# Mutating a minibinder against a Burkholderia recombinase

The target was a tyrosine-type recombinase/integrase from Burkholderia, possibly a single domain of it. The binding site combined a hydrophobic patch among its helices, a polar rim, and a neighboring stretch of strands and loop rich in serine and basic residues.

Target sequence: MKTKPLTDAKCRNAKFDAAGGNKLFDGGGLFLDLRSSGSKKWRLKYRFNGKENLLTFGDYPATSLADARSRRDEAKRLLAEGKNPAFERDVEKQTRTIAAQNTFEAVALEWYEAQQATWSASHASRVKKQLDREVFPLIGQRPISSIGAPDLLAVIRLLMSAQN

Starting minibinder, 91 residues: SAEKKLIDAREKYKDKLPPSVPKTAFFLQLLGYMNMTEKEKEEYAAKAKERGLSPEELVIEQALDFGADVDEDNPGKQALKEILAAIKAAN

Backbone model:
């Protein structure tokens, strides 16, 4: 089945509809997945050794339409070579994880950048101030893999006290 | 209330949320919600309603979206999906 290629305007203006129609296809298995949260995710549907597979490339607009198409084309090249794009991505991801550890602060700042556009300036400021003043001093430098329930409980108790 | 439902769900599932990006995302989304004024919570609830969700469901959906790149079999991701399903069943 032939589909019309997406435009950036369509990607930008599309929104989730509970009635359906939330997968916007660009061709070659690439689609923009409109999520109920309001996020838009680039995904690739493909078959390998008779099994259906699904890859997620990232969020629109941080991952542009052009970037998503480039990743689709790379995945298609791997498939033509008899390689599973999911396996090749997992090897690359594992190498980056071994070489670097994500601290709570690094993850939280990435989260903040993704979220702040959905908030008023005053709400975004309150969140950032609380992170800087109360959360990061306690756990910001720790790798997220090391943060357990006691650490999060301590932070939650501080936050609950501050909201009296 | 949405906040009470989220706090109750966190306590019920705390031992099923291992150290991971999904656990971190859940904590951060809850932090973001707790910093809303009552007016901002009303606006958030309206956004959730547009998507067919309660506010507590939207908080978890947003945490799942931030961690969407995490493997589907990740225990933290599966735990968030269980929490979401339980909240939806109760609503």
């Amino acid at each position: 089945m032939k589909t019309k290629p997406l435009t950036d305007a369509k990607c930008r203006n599309a929104k989730f509809d509970a009635a359906g129609g939330n997968k916007l296809f660009d061709g070659g298995g690439l689609f923009l997945d409109l999520r109920s949260s309001g996020s838009k995710k680039w995904r690739l549907k493909y078959r390998f050794n008779g099994k259906e597979n699904l890859l997620t490339f990232g969020d629109y607009p941080a991952t542009s339409l052009a970037d998503a198409r480039s990743r689709r084309d790379e995945a298609k090249r791997l498939l033509a070579e008899g390689k599973n794009p999911a396996f090749e991505r997992d090897v690359e991801k594992q190498t980056r994880t071994i070489a670097a550890q994500n601290t709570f602060e690094a993850v939280a700042l990435e989260w903040y950048e993704a979220q702040q556009a959905t908030w008023s300036a005053s709400h975004a400021s309150r969140v950032k101030k609380q992170l800087d003043r109360e959360v990061f001093p306690l756990i910001g430098q720790r790798p997220i893999s090391s943060i357990g329930a006691p650490d999060l409980l301590a932070v939650i108790r501080l936050l609950m006290s501050a909201q009296n | 209330s949405a906040e009470k439902k989220l706090i109750d769900a966190r306590e019920k599932y705390k031992d099923k949320l291992p150290p991971s990006v999904p656990k971190t995302a859940f904590f951060l989304q809850l932090l973001g919600y707790m910093n809303m004024t009552e007016k901002e919570k009303e606006e958030y609830a309206a956004k959730a309603k547009e998507r067919g969700l309660s506010p507590e469901e939207l908080v978890i959906e947003q945490a799942l979206d931030f961690g969407a790149d995490v493997d589907e079999d990740n225990p933290g991701k599966q735990a968030l999906k269980e929490i979401l399903a339980a909240i939806k069943a109760a609503n």

All structures and outcomes described here came from computation, not from measurement.

In the starting model, the binder's second helix laid Phe27, Leu28 and Leu31 against a surface that included target Phe104, Trp111 and Val135. Its third and fourth helices reached the rim at target His123 and Arg126, and the loop at target Ser36 and Ser37. Each step mutated the parent, meaning the best design so far, and was compared with it.

## Step 1: Asparagine for Leu31, tyrosine for Arg51

Asparagine in place of Leu31, with tyrosine in place of Arg51, gave a large predicted loss. Leu31 had rested against target Gln130, Leu131 and Val135, whereas asparagine only hydrogen-bonded to Gln130. Tyrosine lost the arginine's hydrogen bonds to the backbone of target Ser36 and Ser37. Putting a polar group on a hydrophobic surface was a plausible cause, though the mutations were not tested separately.

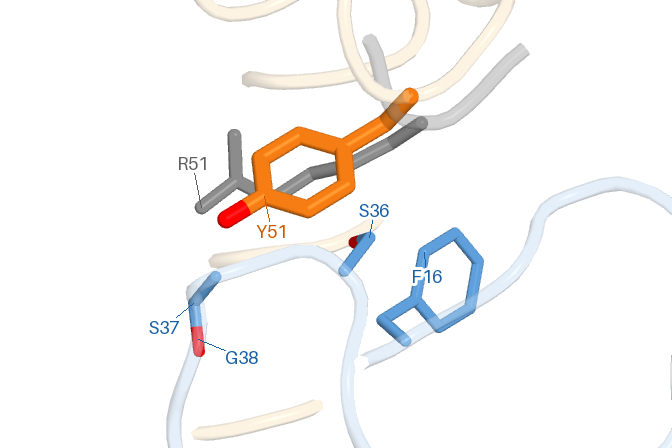
Tyrosine in place of Arg51 near target Ser36, Ser37 and Gly38, with the old side chain gray, the new one orange and target residues blue. These views use one predicted model apiece and draw its polar contacts as dashes; some don't hold up in repeat predictions, and the text doesn't count them.

## Step 2: Valine for Leu28, tryptophan for Gln29

A large predicted loss followed from valine in place of Leu28 and tryptophan in place of Gln29. The shorter valine kept target Ala108 and Trp111 and added Tyr112, but no longer reached Phe104. Tryptophan lay against target Gln115, without the glutamine's hydrogen bond to it or its contact with Trp111. The binder shifted, suggesting that this pair fitted the original position poorly.

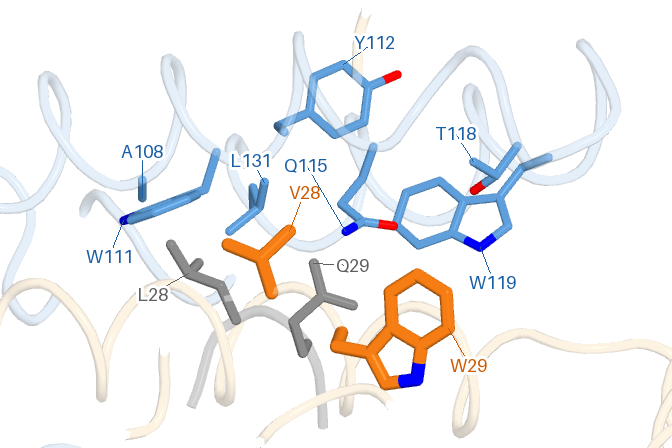
Valine in place of Leu28 and tryptophan in place of Gln29, with target Ala108, Trp111, Tyr112 and Gln115.

## Step 3: Glutamate for Leu31, tyrosine for Asn35

Glutamate in place of Leu31 and tyrosine in place of Asn35 produced a large predicted loss. The variant could not be placed reliably on the target. A charge beside target Leu131 and Val135 would probably be costly to bury, and tyrosine may have been unable to copy the hydrogen bond from Asn35 to target Gln130.

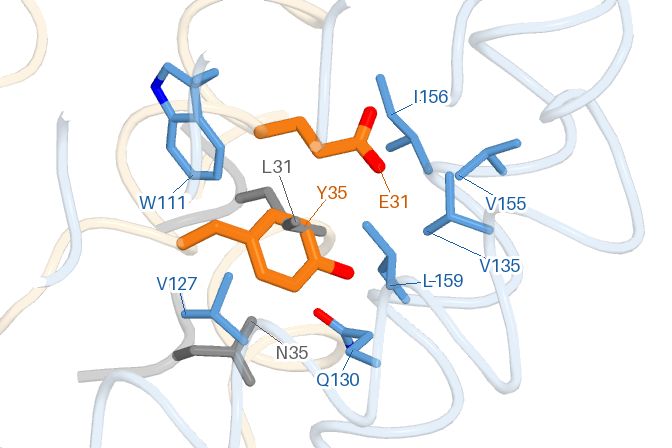
Glutamate in place of Leu31 and tyrosine in place of Asn35, overlaid on the parent's pose near target Val127, Gln130 and Val135.

## Step 4: Tryptophan for Leu28, methionine for Gln29

With tryptophan in place of Leu28 and methionine in place of Gln29, the predicted loss was large. No dependable binding arrangement emerged. Leu28 had fitted among target Phe104, Ala108 and Trp111, where a double ring may have been too bulky. Methionine also lacked the amide that had bonded to target Gln115.

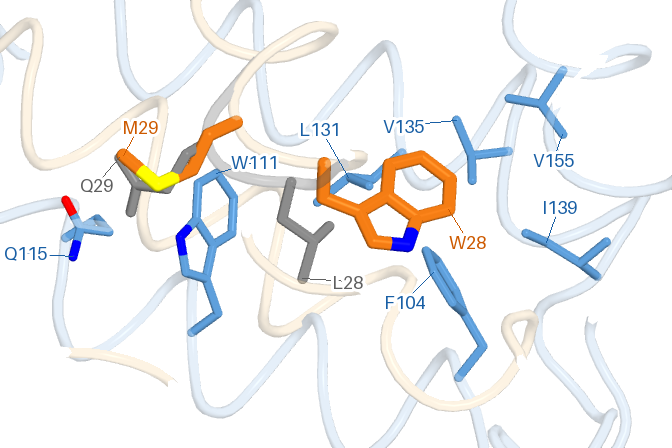
Tryptophan in place of Leu28 and methionine in place of Gln29, overlaid on the parent's pose near target Phe104, Trp111 and Gln115.

## Step 5: Tyrosine for Leu31

Tyrosine in place of Leu31 caused a large predicted loss on its own. The binder's position became uncertain, so there were no new contacts to read. The space beside target Gln130, Leu131 and Val135 apparently suited a compact aliphatic side chain better than a long ring tipped with a hydroxyl.

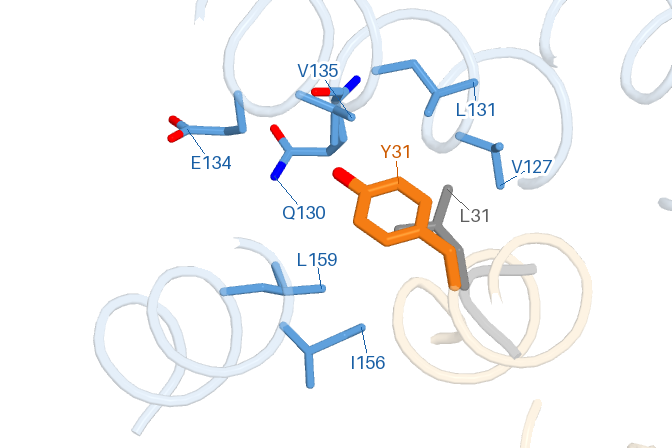
Tyrosine in place of Leu31, with target Gln130, Leu131, Glu134 and Val135.

## Step 6: Leucine for Asp69

Leucine in place of Asp69 led to a predicted loss. This binder loop residue had made a backbone hydrogen bond with target Lys93, while leucine found no lasting partner. Binder Arg51 also let go of target Ser36. A greasy side chain may have been a poor match for these polar surroundings.

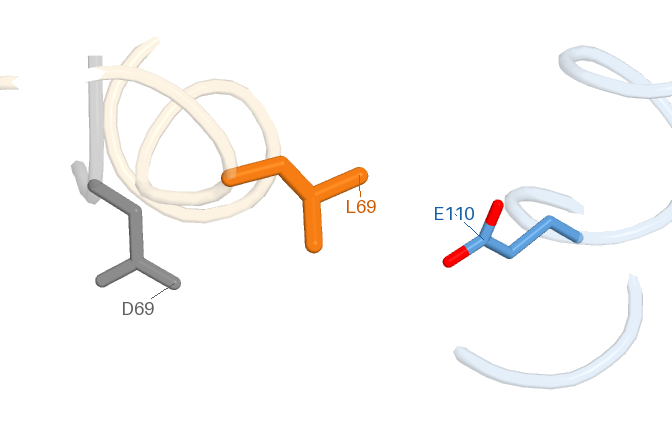
Leucine in place of Asp69 near target Glu110, with the parent overlaid on the new pose.

## Step 7: Glutamine for Met36, leucine for Glu61

Pairing glutamine in place of Met36 with leucine in place of Glu61 brought a large predicted loss. Glutamine still touched target His123, as methionine had, but leucine could not keep the glutamate's hydrogen bond to target Ser36. The binder moved and its Leu28 left target Phe104, which may have mattered more than the missing bond.

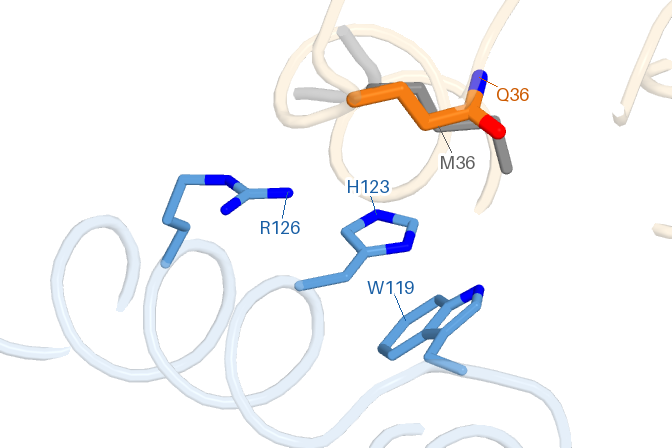
Glutamine in place of Met36, with target Trp119, His123 and Arg126.

## Step 8: Phenylalanine for Leu58

Phenylalanine in place of Leu58 left the prediction about the same, and the parent was retained. Both side chains leaned on target Ser37 from the fourth helix. A small polar serine probably offered the larger ring little extra surface to cover.

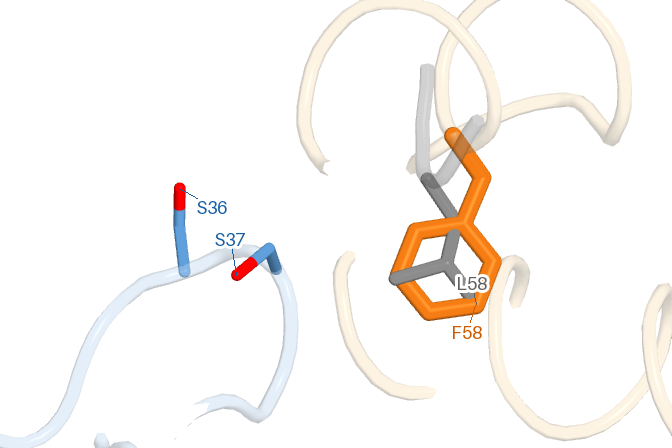
Phenylalanine in place of Leu58, beside target Ser36 and Ser37.

## Step 9: Leucine for Gly32, glutamine for Leu58

Leucine in place of Gly32, together with glutamine in place of Leu58, resulted in a large predicted loss. The modelled complex was too uncertain to interpret. In the parent, Gly32 came close enough to target His123 for a backbone hydrogen bond, so an added side chain may have pushed the helices apart. A cost from glutamine near target Ser37 could not be excluded.

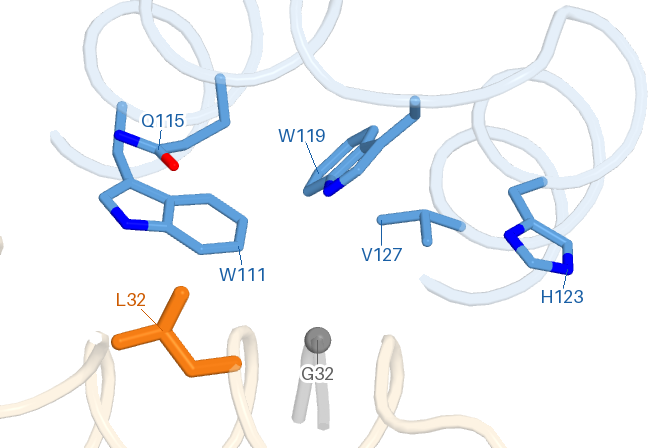
Leucine in place of Gly32, with target Trp111, Trp119, His123 and Val127.

## Step 10: Isoleucine for Glu40, tyrosine for Phe66

The predicted loss was large for isoleucine in place of Glu40 and tyrosine in place of Phe66. The variant had no well-defined placement. Isoleucine could supply neither the glutamate's salt bridge with target Arg126 nor its hydrogen bond to Ser120. Tyrosine added a hydroxyl to a ring that had lain against target Glu110 and Trp111. Either change could have been responsible.

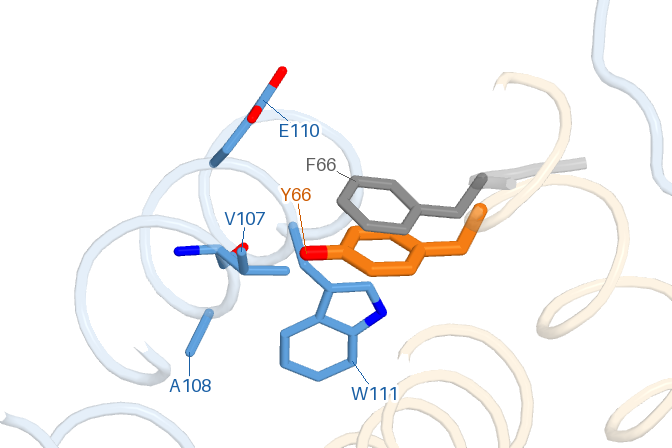
Tyrosine in place of Phe66, overlaid on the parent's pose near target Val107, Glu110 and Trp111.

## Step 11: Glutamate for Arg51, asparagine for Asp65

Glutamate in place of Arg51 and asparagine in place of Asp65 made little predicted difference and were not kept. Arg51 had held the target's serine loop, and Asp65 had formed a salt bridge with target Arg35 and hydrogen bonds to Ser37 and Ser39. Neither replacement made a stable contact. The contacts did not explain so mild a result, unless this polar patch contributed little.

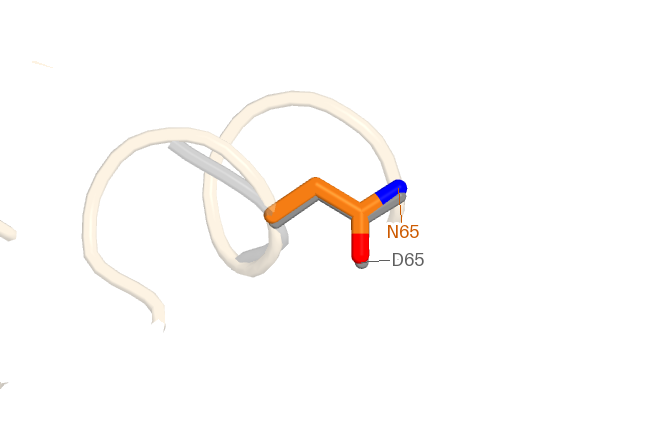
Asparagine in place of Asp65, with the parent overlaid on the new pose.

## Step 12: Glutamine for Glu3, tyrosine for Arg10

Glutamine in place of Glu3 and tyrosine in place of Arg10 gave a predicted gain. Both sat in the first helix, where position 3 only grazed the target before and after. Arg10 had merely brushed target Leu152, Leu153 and Ile156, while tyrosine settled onto Ala149 and Leu152. An aromatic ring likely suited this nonpolar surface better than a charge, although its effect was not isolated. Both mutations passed into the new parent.

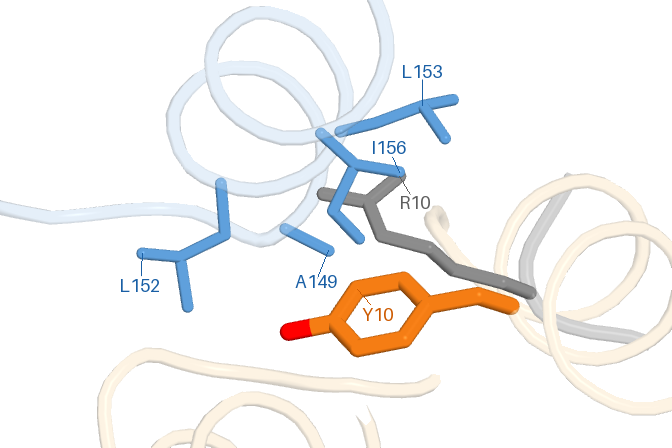
Tyrosine in place of Arg10, with target Ala149, Leu152, Leu153 and Ile156.

## Step 13: Valine for Leu17, glycine for Asp65

Valine in place of Leu17 and glycine in place of Asp65 came with a large predicted loss. Valine, in a binder loop, lost the leucine's contact with target Ala149. Glycine gave up target Arg35, Ser39 and Lys41. Since asparagine had shed those contacts with little effect in step 11, likelier causes were glycine loosening the fourth helix or poorer packing at position 17.

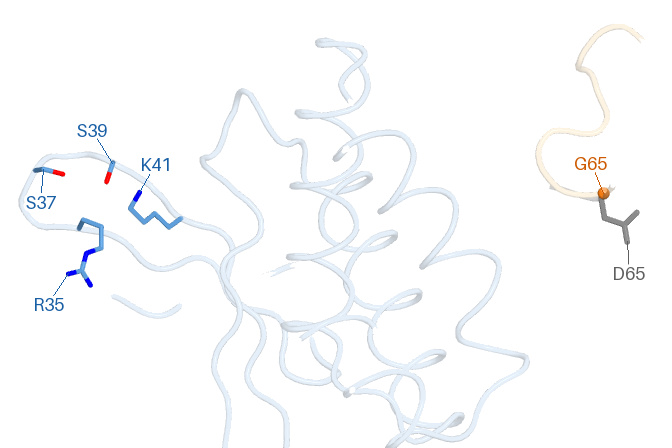
Glycine in place of Asp65, with target Arg35, Ser37, Ser39 and Lys41.

## Step 14: Phenylalanine for Leu17, lysine for Glu40

A predicted loss accompanied phenylalanine in place of Leu17 and lysine in place of Glu40. The ring only skimmed target Ala149, where leucine had packed. Lysine lost the salt bridge to target Arg126 and the contact with His123, and scarcely reached Ser120. As in step 10, removing the acid was a plausible cost, but a second mutation clouded the comparison.

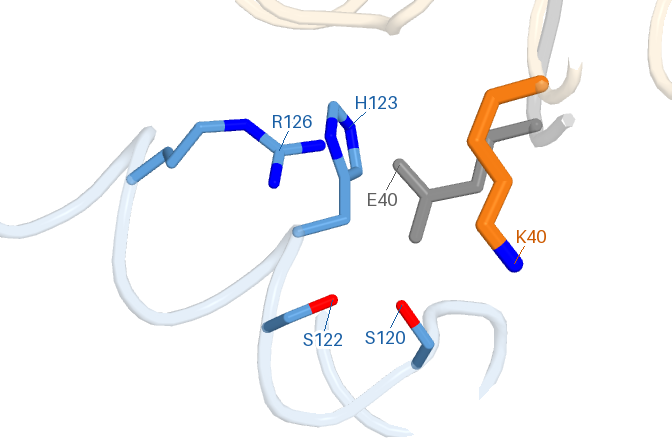
Lysine in place of Glu40, with target Ser120, Ser122, His123 and Arg126.

## Step 15: Asparagine for Lys23

Asparagine in place of Lys23 yielded a predicted gain and was carried forward. Lysine had hydrogen-bonded to the backbone of target Ile147 and lain across Gly148, Ala149 and Leu152. Asparagine kept just the hydrogen bond, while binder Tyr10 gained target Ile156 and binder Pro19 gained target Gly148. The shorter, neutral side chain may have let its neighbors settle closer. The gain came despite binder Asp65 approaching the like charge of target Asp59.

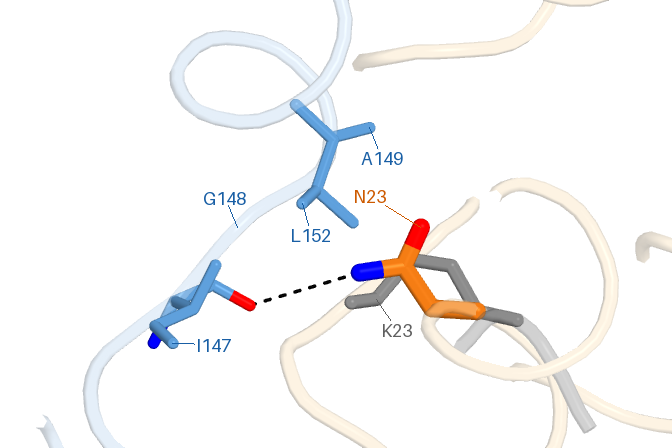
Asparagine in place of Lys23, with target Ile147, Gly148, Ala149 and Leu152.

## Step 16: Isoleucine for Leu31, lysine for Arg51

The prediction hardly moved with isoleucine in place of Leu31 and lysine in place of Arg51, so neither was adopted. Isoleucine touched target Gln130 and Leu131 more lightly than leucine had. Lysine stayed against target Ser37 without the hydrogen bond to Ser36. Unlike the earlier replacements at position 31, isoleucine preserved both size and hydrophobicity, which probably explained the tolerance.

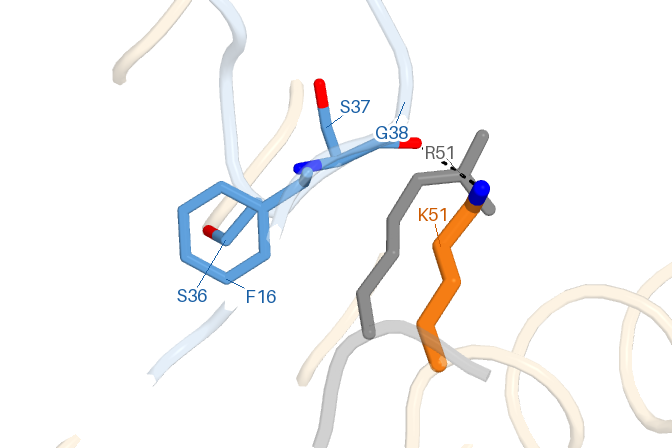
Lysine in place of Arg51, with target Phe16, Ser36, Ser37 and Gly38.

## Step 17: Glycine for Glu61

Glycine in place of Glu61 was roughly neutral in the prediction, and the parent stayed. The hydrogen bond to target Ser36 disappeared, leaving only a faint contact with Ser37. That bond therefore seemed dispensable, perhaps because water can satisfy an exposed serine about as well.

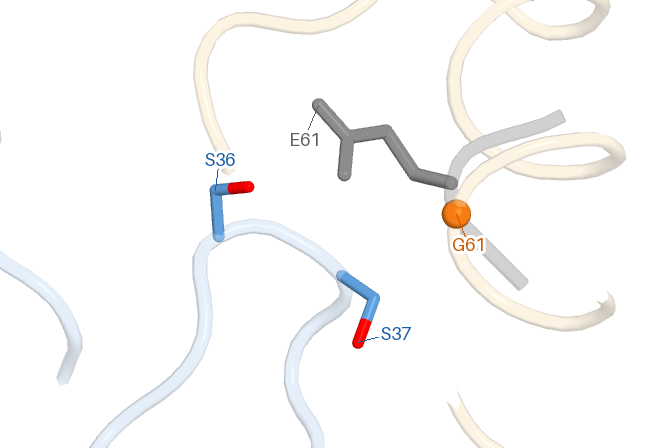
Glycine in place of Glu61, beside target Ser36 and Ser37.

## Step 18: Leucine for Phe27, lysine for Asp69

Leucine in place of Phe27 and lysine in place of Asp69 produced a predicted loss. Leucine kept target Phe104, Leu152 and Ile156 but fell short of Val135 and Val155, and binder Leu31 lost its packing too. In this parent, Asp69 had a hydrogen bond to target Thr56 and a salt bridge with Arg89, and lysine made neither. An underfilled pocket and the reversed charge could both have contributed.

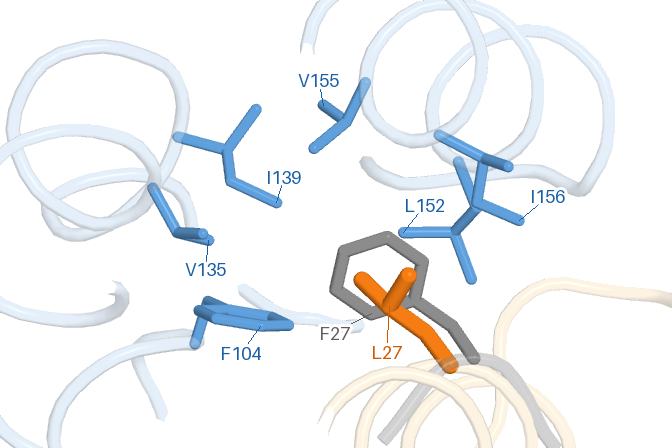
Leucine in place of Phe27, with target Phe104, Val135, Leu152, Val155 and Ile156.

## The resulting design

The best design came from step 15, with glutamine in place of Glu3, tyrosine in place of Arg10 and asparagine in place of Lys23. It showed a large predicted gain over the start, and its interface was modelled with confidence.

Final sequence: SAQKKLIDAYEKYKDKLPPSVPNTAFFLQLLGYMNMTEKEKEEYAAKAKERGLSPEELVIEQALDFGADVDEDNPGKQALKEILAAIKAAN

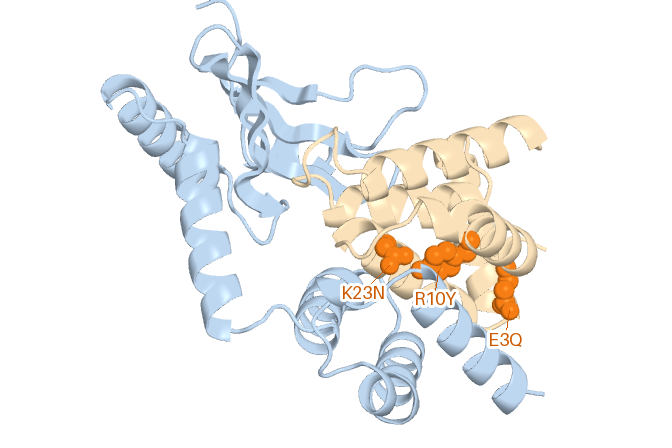
The final complex, with the target pale blue, the binder pale orange and the side chains that differ from the start as orange spheres.

## What this target wants from a binder

The predictions favored a closely fitted hydrophobic face on the binder's second helix. That meant a large ring at position 27 spanning target Phe104, Val135 and Val155, leucine at 28 against target Trp111, and leucine or isoleucine at 31. Beside this core, they favored a short, neutral hydrogen-bonding residue at 23 and, probably, an aromatic residue at 10 over target Ala149 and Leu152.

At the rim, the best design kept binder Gln29, Gly32, Asn35 and Phe66, plus Glu40 facing target Arg126, although these were only changed in pairs. Aspartate was preferred at binder position 69. Positions 51, 58 and 61, near the target's serine loop, each tolerated some change without offering a gain.

The predictions argued against polar or aromatic residues at position 31 and leucine at 69. With less certainty, they also discouraged resizing Phe27 or Leu28, adding bulk at 32, removing the acid at 40, replacing Leu17 and putting glycine at 65.